Designing a minibinder against a DUF488 family protein

The binder covers a surface of the target, a DUF488 family protein from Pseudomonadota, that centres on a loop displaying leucine and tyrosine between arginines. A tryptophan extends this hydrophobic patch, and a nearby helix contributes a serine and more arginines. The binder is a helical miniprotein of 77 residues. All structures and binding effects described here are computed, not measured.

Target sequence: MTAFRVARIYDYQPQSGETAIFLDRLYPRGVHKELMAQIVWLKALTPSSELRRWYHADPDNRYDAFAARYREELQDAEHQAALAELWRLAKAQPHTVLLTAVKHPERSHISVLLDYLHEG

Starting design: HNMNPEQKIEHVKNVLGAGMKDADIDLAMEELLKDAKALGDVELLKKILALLESFSKKNGGMIKSVIAKYRKAIKEQ

In silico complex, binder last:
Amino acid sequence: MTAFRVARIYDYQPQSGETAIFLDRLYPRGVHKELMAQIVWLKALTPSSELRRWYHADPDNRYDAFAARYREELQDAEHQAALAELWRLAKAQPHTVLLTAVKHPERSHISVLLDYLHEG
Amino acid sequence: HNMNPEQKIEHVKNVLGAGMKDADIDLAMEELLKDAKALGDVELLKKILALLESFSKKNGGMIKSVIAKYRKAIKEQ
């Protein structure tokens, strides 16, 4: 079983032998193009723009529904293809880090994704 | 992530240069508009609008929806 570490992109420094996969839909604020060029930006695995917009309109009250809807999105054809790509990338190097700009990754789409990966 | 006005301009350039889809650029610039409006800095809004309009012209009229939102915000100030 492959274990994924999680880090905020703001705390990340590229390392040899490690694949870094950025998992936010939008370009991360304040991050230079040089860093972005050294990581894999897997946008197709992220929550849809529609779901993200809906969630951010009321995040204090919408997290549980957001998590359920993102899990549904993960089962569609586009996200399944992106999951296959994530596994391909994860097998190409000894280590894989999942990156996000989100302040609290433990309560975010990243934690939903990790739970999905461990269940499946 | 907090950004001063110069960082906001750099962020716009990064977003526009990242090969993002029309809808995702719209979303990113709508979110930035909220932050930029909170500053009350109409000159910043005008600088951002100029970058968006230049990008749209060069790219077949992309992002017209968010351009309209920036124009409205400037008019309302």

At the start, the binder's first helix lies against target Tyr27, while its second helix presents acidic side chains to target Arg25, Arg29, Arg52 and Arg53. Each trial makes replacements in the baseline, the best design so far, and is compared with it. Replacements are carried forward only where stated, and residues belong to the binder unless marked as the target's.

Trial 1. Ala28Phe and Glu31Ile alter the second helix, where Ala28 grazes target Leu26 and Glu31 forms a salt bridge with target Arg52. The variant is predicted to bind far worse, and no reliable arrangement of the complex emerges. Crowding by the ring or loss of the charge pair could be responsible.

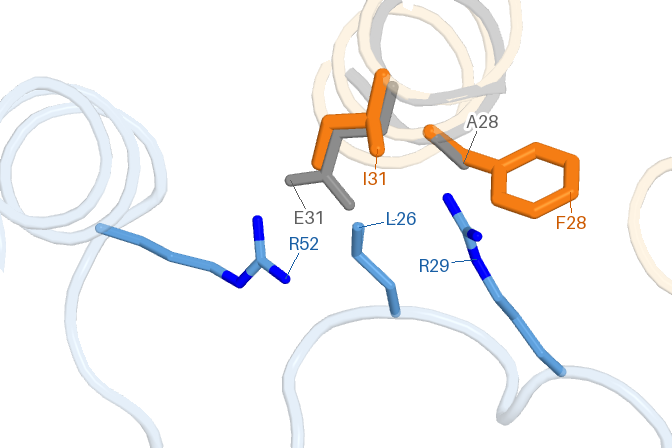
Ala28Phe and Glu31Ile are laid onto the baseline pose near target Leu26, Arg29 and Arg52, with old side chains gray, new ones orange and target residues blue. In every panel, a dashed line is a polar contact in that particular model; a bond that most other predictions lack is treated as absent in the text.

Trial 2. His11Arg replaces a first-helix residue that rests against target Tyr27 and Arg29. Predicted binding diminishes sharply, leaving the binder's placement uncertain. The site probably suits the compact histidine ring, and a long cation may also be repelled by target Arg29.

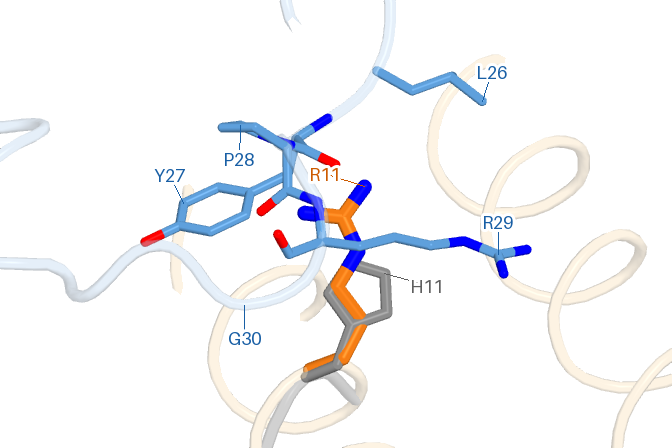
His11Arg is superimposed on the baseline pose beside target Tyr27, Pro28 and Arg29.

Trial 3. Ala18Val and Ala28Pro change alanines that respectively contact target Tyr27 and brush target Leu26. The modelled interface deteriorates. Val18 now meets target Trp41, which Met20 no longer reaches, and Pro28 lies against target Leu26. Valine may displace the methionine, or proline, lacking a backbone amide hydrogen, may strain the second helix.

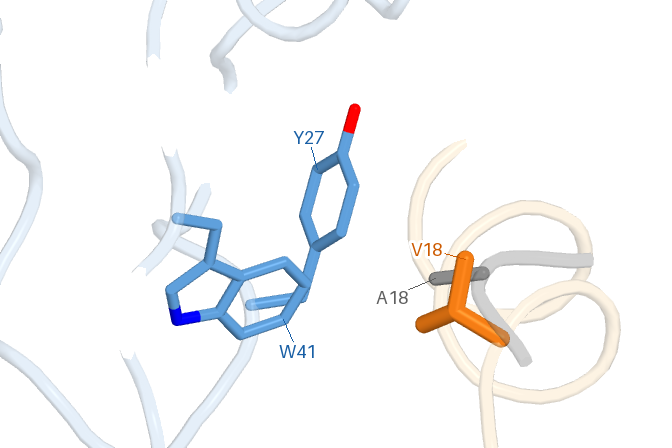
Ala18Val is shown with target Tyr27 and Trp41.

Trial 4. Asn14Asp adds a charge where the binder touches target Tyr27, and Asp35Asn removes one that pairs with target Arg29. Together they are predicted to diminish binding greatly, and the binder finds no dependable position. A carboxylate may sit poorly against the aromatic ring, or the lost salt bridge may matter.

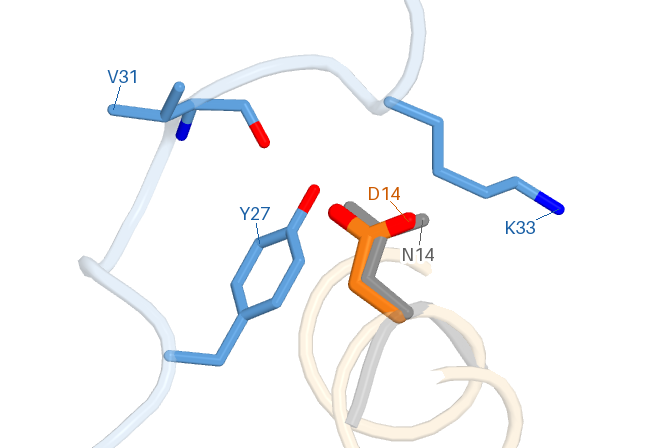
Asn14Asp is laid onto the baseline pose near target Tyr27, Val31 and Lys33.

Trial 5. Leu32Gln puts a polar side chain at a second-helix position in marginal contact with target Arg29. This design is predicted to bind better and becomes the baseline. Gln32 makes no lasting target contact, but Leu27 gains one with target Arg53. The benefit may be indirect, perhaps a small adjustment in how the helix sits.

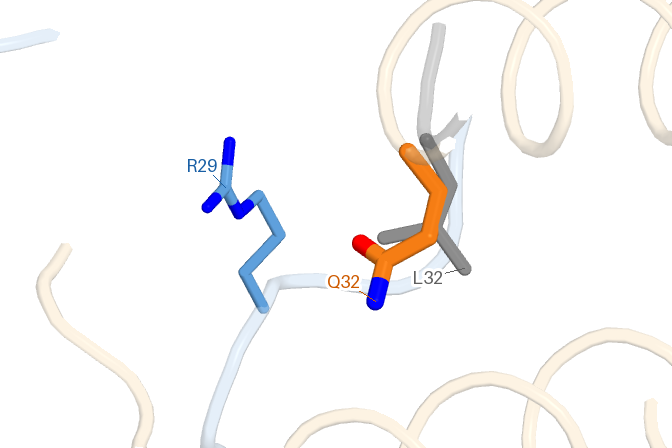
Leu32Gln is shown with target Arg29.

Trial 6. Asp24Ile is combined with Ala28Arg. In the second helix, both original residues touch target Leu26, and Asp24 also lies along target Arg25, forms a salt bridge with it and hydrogen-bonds to target Ser49. Predicted binding is much worse, with no well-defined complex. Isoleucine cannot supply those polar bonds, and arginine brings bulk and positive charge to a basic surface, so either could be at fault.

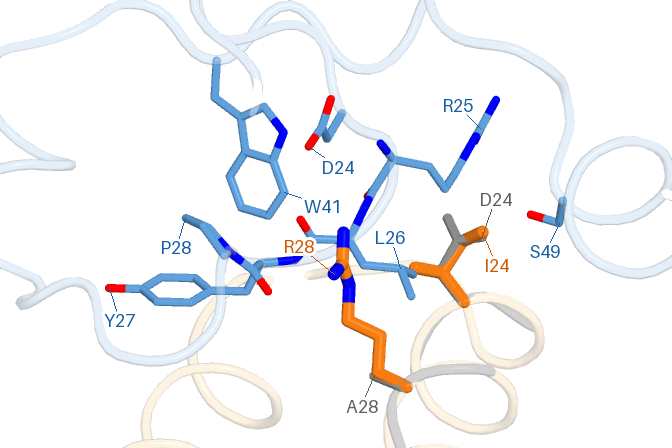
Asp24Ile and Ala28Arg are overlaid on the baseline pose near target Arg25, Leu26, Tyr27 and Ser49.

Trial 7. Glu6Lys and Glu10Gln replace first-helix residues that have no persistent contact with the target. The pair is predicted to diminish binding. Neither new residue engages the target, and Glu31 even gains a salt bridge with target Arg29, so the contacts do not explain the result. A more positive binder may be less attracted to this arginine-rich patch.

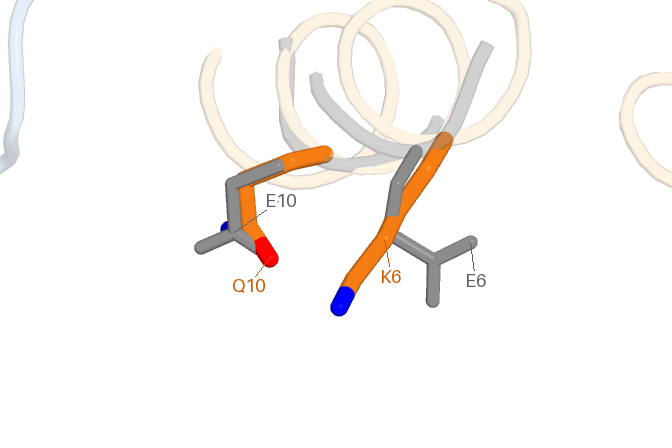
Glu6Lys and Glu10Gln are shown with no target residue near enough to draw.

Trial 8. Lys13His changes a first-helix residue that stays clear of the target, while Leu27Glu changes a second-helix residue nestled among target Leu26, Ser49 and Arg53. The modelled interface deteriorates severely. Glu27 pairs with target Lys43 and Arg52 and hydrogen-bonds to target Ser49, but Ala18, Met20 and Asp24 lose their packing against target Trp41, Leu26 and Arg25, respectively. The reach of glutamate may draw the binder out of its seat, although Lys13His could contribute. New salt bridges need not make a better interface.

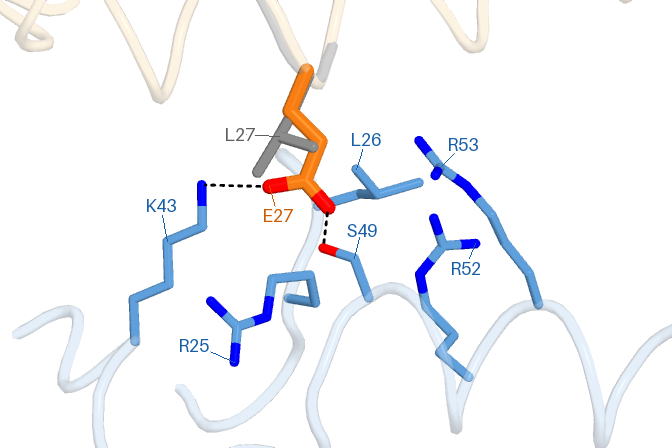
Leu27Glu is shown near target Lys43, Ser49 and Arg52, with the old binder laid onto the new pose.

Trial 9. Asp24Leu alone replaces the aspartate bonded to target Arg25 and Ser49. The design is predicted to bind far worse and cannot be placed with confidence. Leucine has a similar branched shape but no carboxylate, which suggests that the polar bonds are what this position contributes.

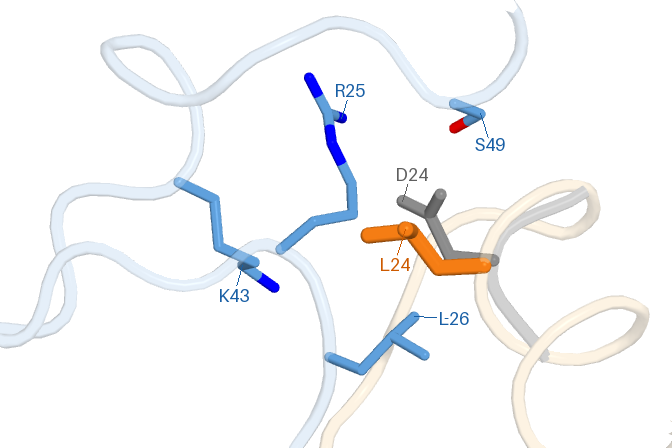
Asp24Leu is superimposed on the baseline pose near target Arg25, Leu26 and Ser49.

Trial 10. His11Ile substitutes an aliphatic side chain for the ring lying against target Tyr27 and Arg29. A large loss of predicted binding follows, with no settled pose. As with arginine, the likely problem is that the replacement cannot reproduce the flat shape and polarity of histidine.

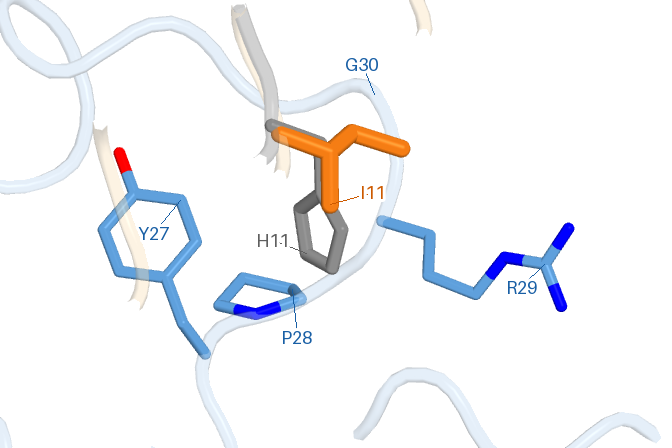
His11Ile is laid onto the baseline pose beside target Tyr27, Pro28 and Arg29.

Trial 11. His1Ala and Leu27Arg are made together. The terminal His1 contacts target Tyr10 and Arg29, with a backbone hydrogen bond to the latter, while Leu27 touches target Leu26, Ser49 and Arg53. Binding is predicted to diminish drastically, and the bound geometry is unresolved. Repulsion between Arg27 and the target's arginines is plausible, as is a cost from losing the histidine ring.

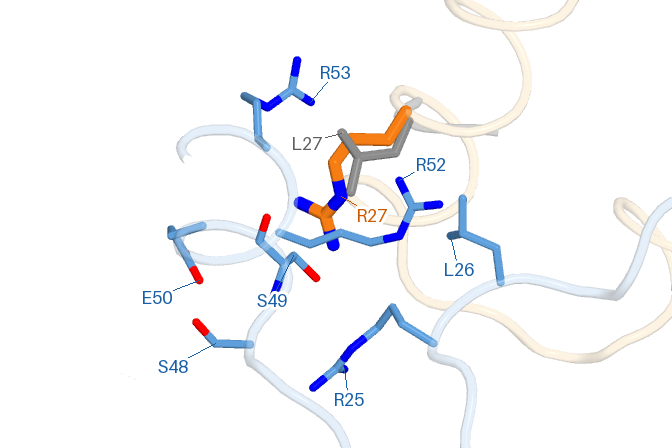
Leu27Arg is overlaid on the baseline pose near target Leu26, Ser49, Arg52 and Arg53.

Trial 12. Asp35Asn, now on its own, neutralizes a salt-bridge partner of target Arg29. The variant is predicted to bind much worse, with no trustworthy placement. Because asparagine nearly matches aspartate in size, the charge is probably what counts. This replacement could account for trial 4, leaving the effect of Asn14Asp unknown.

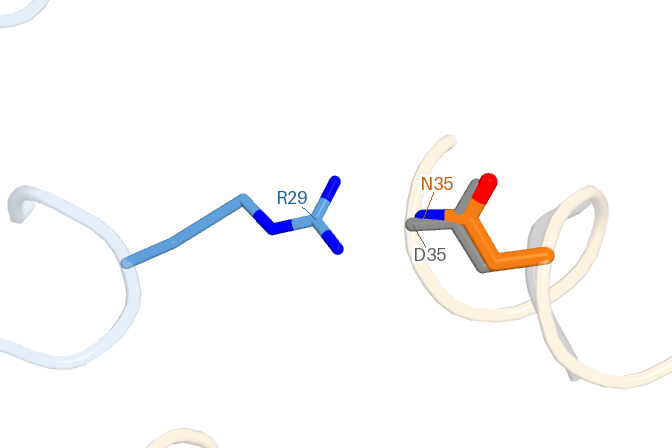
Asp35Asn is superimposed on the baseline pose beside target Arg29.

Trial 13. Glu10Gln, outside the contact area, accompanies His11Tyr at the site formed by target Tyr27 and Arg29. The modelled interface deteriorates markedly. Yet Tyr11 keeps those partners, reaches target Pro28 and hydrogen-bonds to the backbone of target Tyr27, so its contacts offer no explanation. The larger ring may fit less comfortably, but Glu10Gln, also present in trial 7, cannot be excluded.

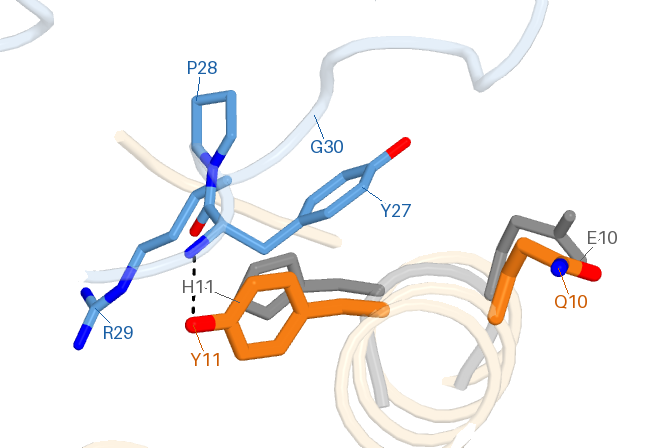
His11Tyr and Glu10Gln are shown with target Tyr27, Pro28 and Arg29.

Trial 14. Asp24Glu lengthens the acid held by target Arg25 and Ser49, and Glu30Gln neutralizes the one paired with target Arg53. These replacements are predicted to diminish binding greatly, and no clear pose results. Position 24 may need a carboxylate at a precise distance, though the lost charge at position 30 may also matter.

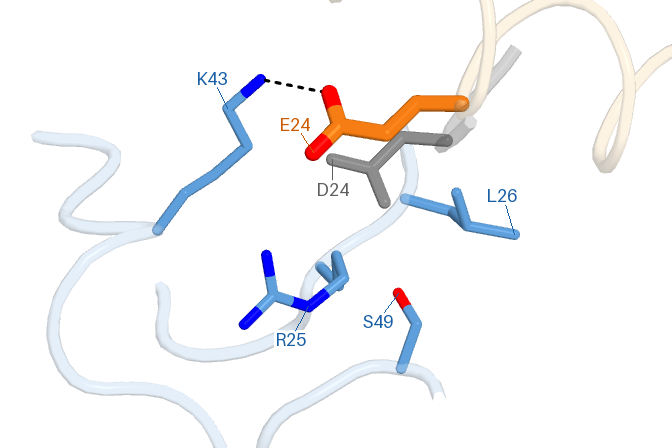
Asp24Glu is shown with target Arg25, Leu26, Lys43 and Ser49.

Trial 15. Asp22Glu alters a second-helix residue with no regular target partner, and Ala28Ser alters one resting on target Leu26. The modelled interface improves, and both replacements enter the baseline. Glu22 remains unengaged and Ser28 only skims target Leu26, so the contacts leave the gain unexplained. Glutamate's greater helix propensity may help, but neither replacement is tested alone.

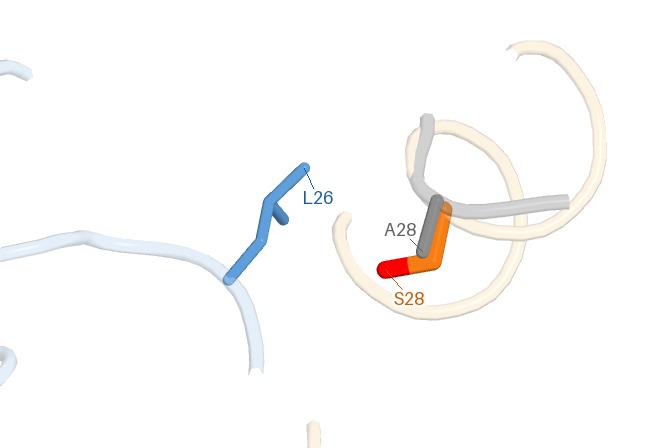
Ala28Ser is shown with target Leu26.

Trial 16. Asp24Ala removes the carboxylate bonded to target Arg25 and Ser49, while Glu30Tyr removes the one facing target Arg53. Predicted binding is far worse, and the binder's location is undetermined. The result fits a need for aspartate at position 24, although tyrosine may add its own penalty.

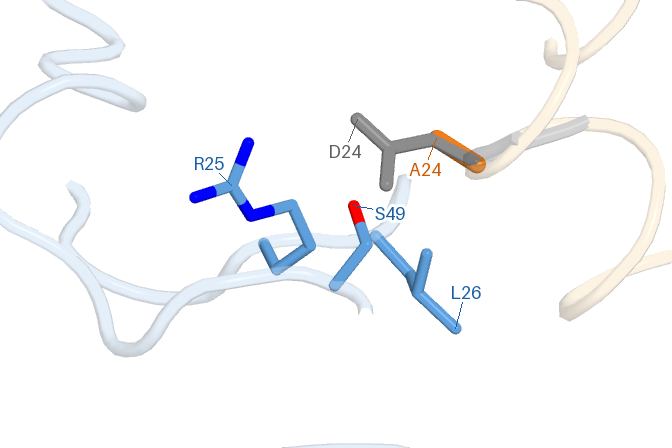
Asp24Ala is laid onto the baseline pose near target Arg25, Leu26 and Ser49.

Trial 17. Leu27Asp places a short acid where leucine meets target Leu26, Ser49 and Arg53. Predicted binding is essentially unchanged, so the baseline stands. Asp27 forms salt bridges with target Arg52 and Arg53, while Glu30 loses its bridge to the latter. The new attractions may simply offset that loss and the missing leucine packing.

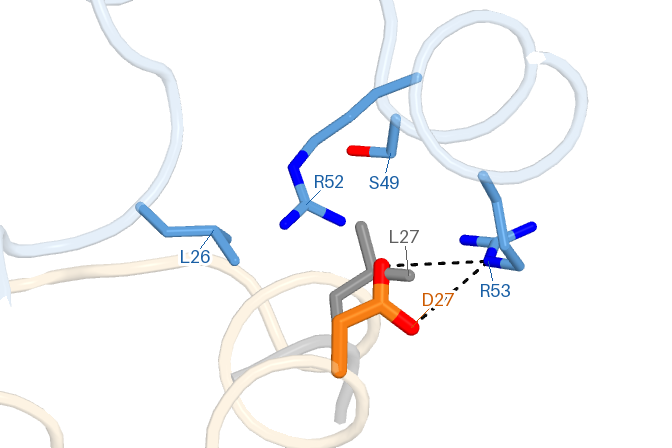
Leu27Asp is shown with target Leu26, Ser49, Arg52 and Arg53.

Trial 18. Leu27Asp again replaces the leucine beside target Leu26, Ser49 and Arg53, now with Gln32Leu, which restores the original residue at the fringe of target Arg29. The combination is predicted to boost binding and becomes the baseline. Asp27 lies against target Leu26 and takes over the salt bridge to target Arg53 from Glu30, while Leu32 only brushes target Arg29. Comparison with trials 5 and 17 suggests that the preference at position 32 depends on the surrounding sequence, for reasons its contacts do not reveal.

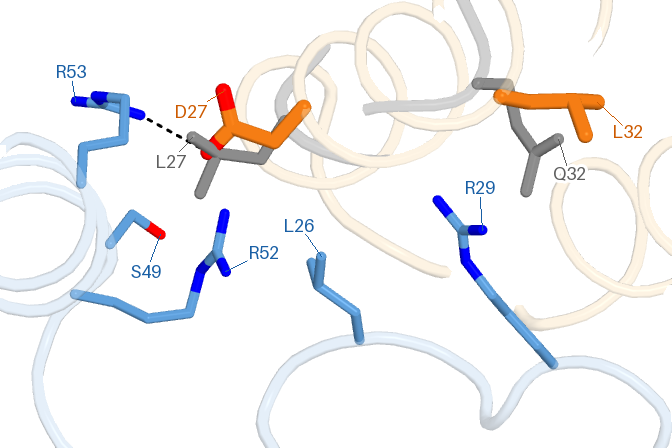
Leu27Asp and Gln32Leu are shown with target Leu26, Arg29 and Arg53.

Trial 19. Ser28Glu enlarges a residue in light contact with target Leu26, and Asp35Glu lengthens an acid paired with target Arg29. The modelled interface deteriorates sharply. Glu35 keeps the salt bridge, and Glu28 presses against target Leu26 and Tyr27, hydrogen-bonding to the latter's backbone. However, Met3, Ala18 and Met20 lose contact with target Gly30, Trp41 and Leu26, respectively. The shift resembles that in trial 8 and suggests that one or both longer side chains unseat the binder.

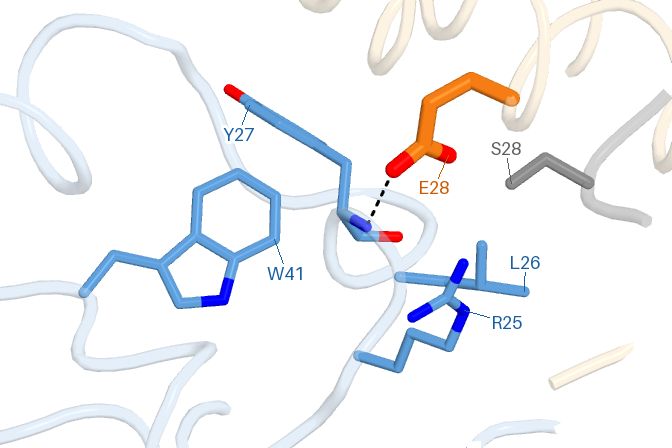
Ser28Glu is shown with target Arg25, Leu26, Tyr27 and Trp41.

The best design is that of trial 18, which is predicted to bind far better than the starting design and has a confidently modelled interface. It carries Asp22Glu, Leu27Asp and Ala28Ser, with position 32 returned to leucine.

Final design: HNMNPEQKIEHVKNVLGAGMKEADIDDSMEELLKDAKALGDVELLKKILALLESFSKKNGGMIKSVIAKYRKAIKEQ

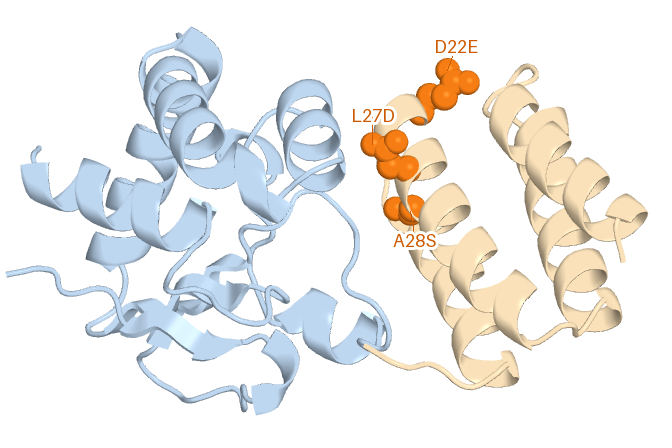
The whole final complex is shown with the target pale blue, the binder pale orange and the side chains that differ from the start as orange spheres.

For this target, the predictions favor acidic side chains arranged around a closely fitted hydrophobic patch. The clearest preferences are for aspartate at position 24, bonded to target Arg25 and Ser49, a negative charge at position 35, facing target Arg29, and histidine at position 11, against target Tyr27 and Arg29. Asp27, favored alongside Leu32, pairs with target Arg53, and Glu31 bridges target Arg29 and Arg52. Nonpolar Ala18 and Met20 cover target Leu26, Tyr27 and Trp41, while His1 and Met3 rest against target Arg29. Position 28 appears to suit a small residue such as serine or alanine, although it is never varied alone.

The predictions argue against neutralizing Asp24 or Asp35, replacing His11 or adding positive charge. They also discourage longer side chains that gain contacts at the expense of the packing around target Leu26 and Trp41.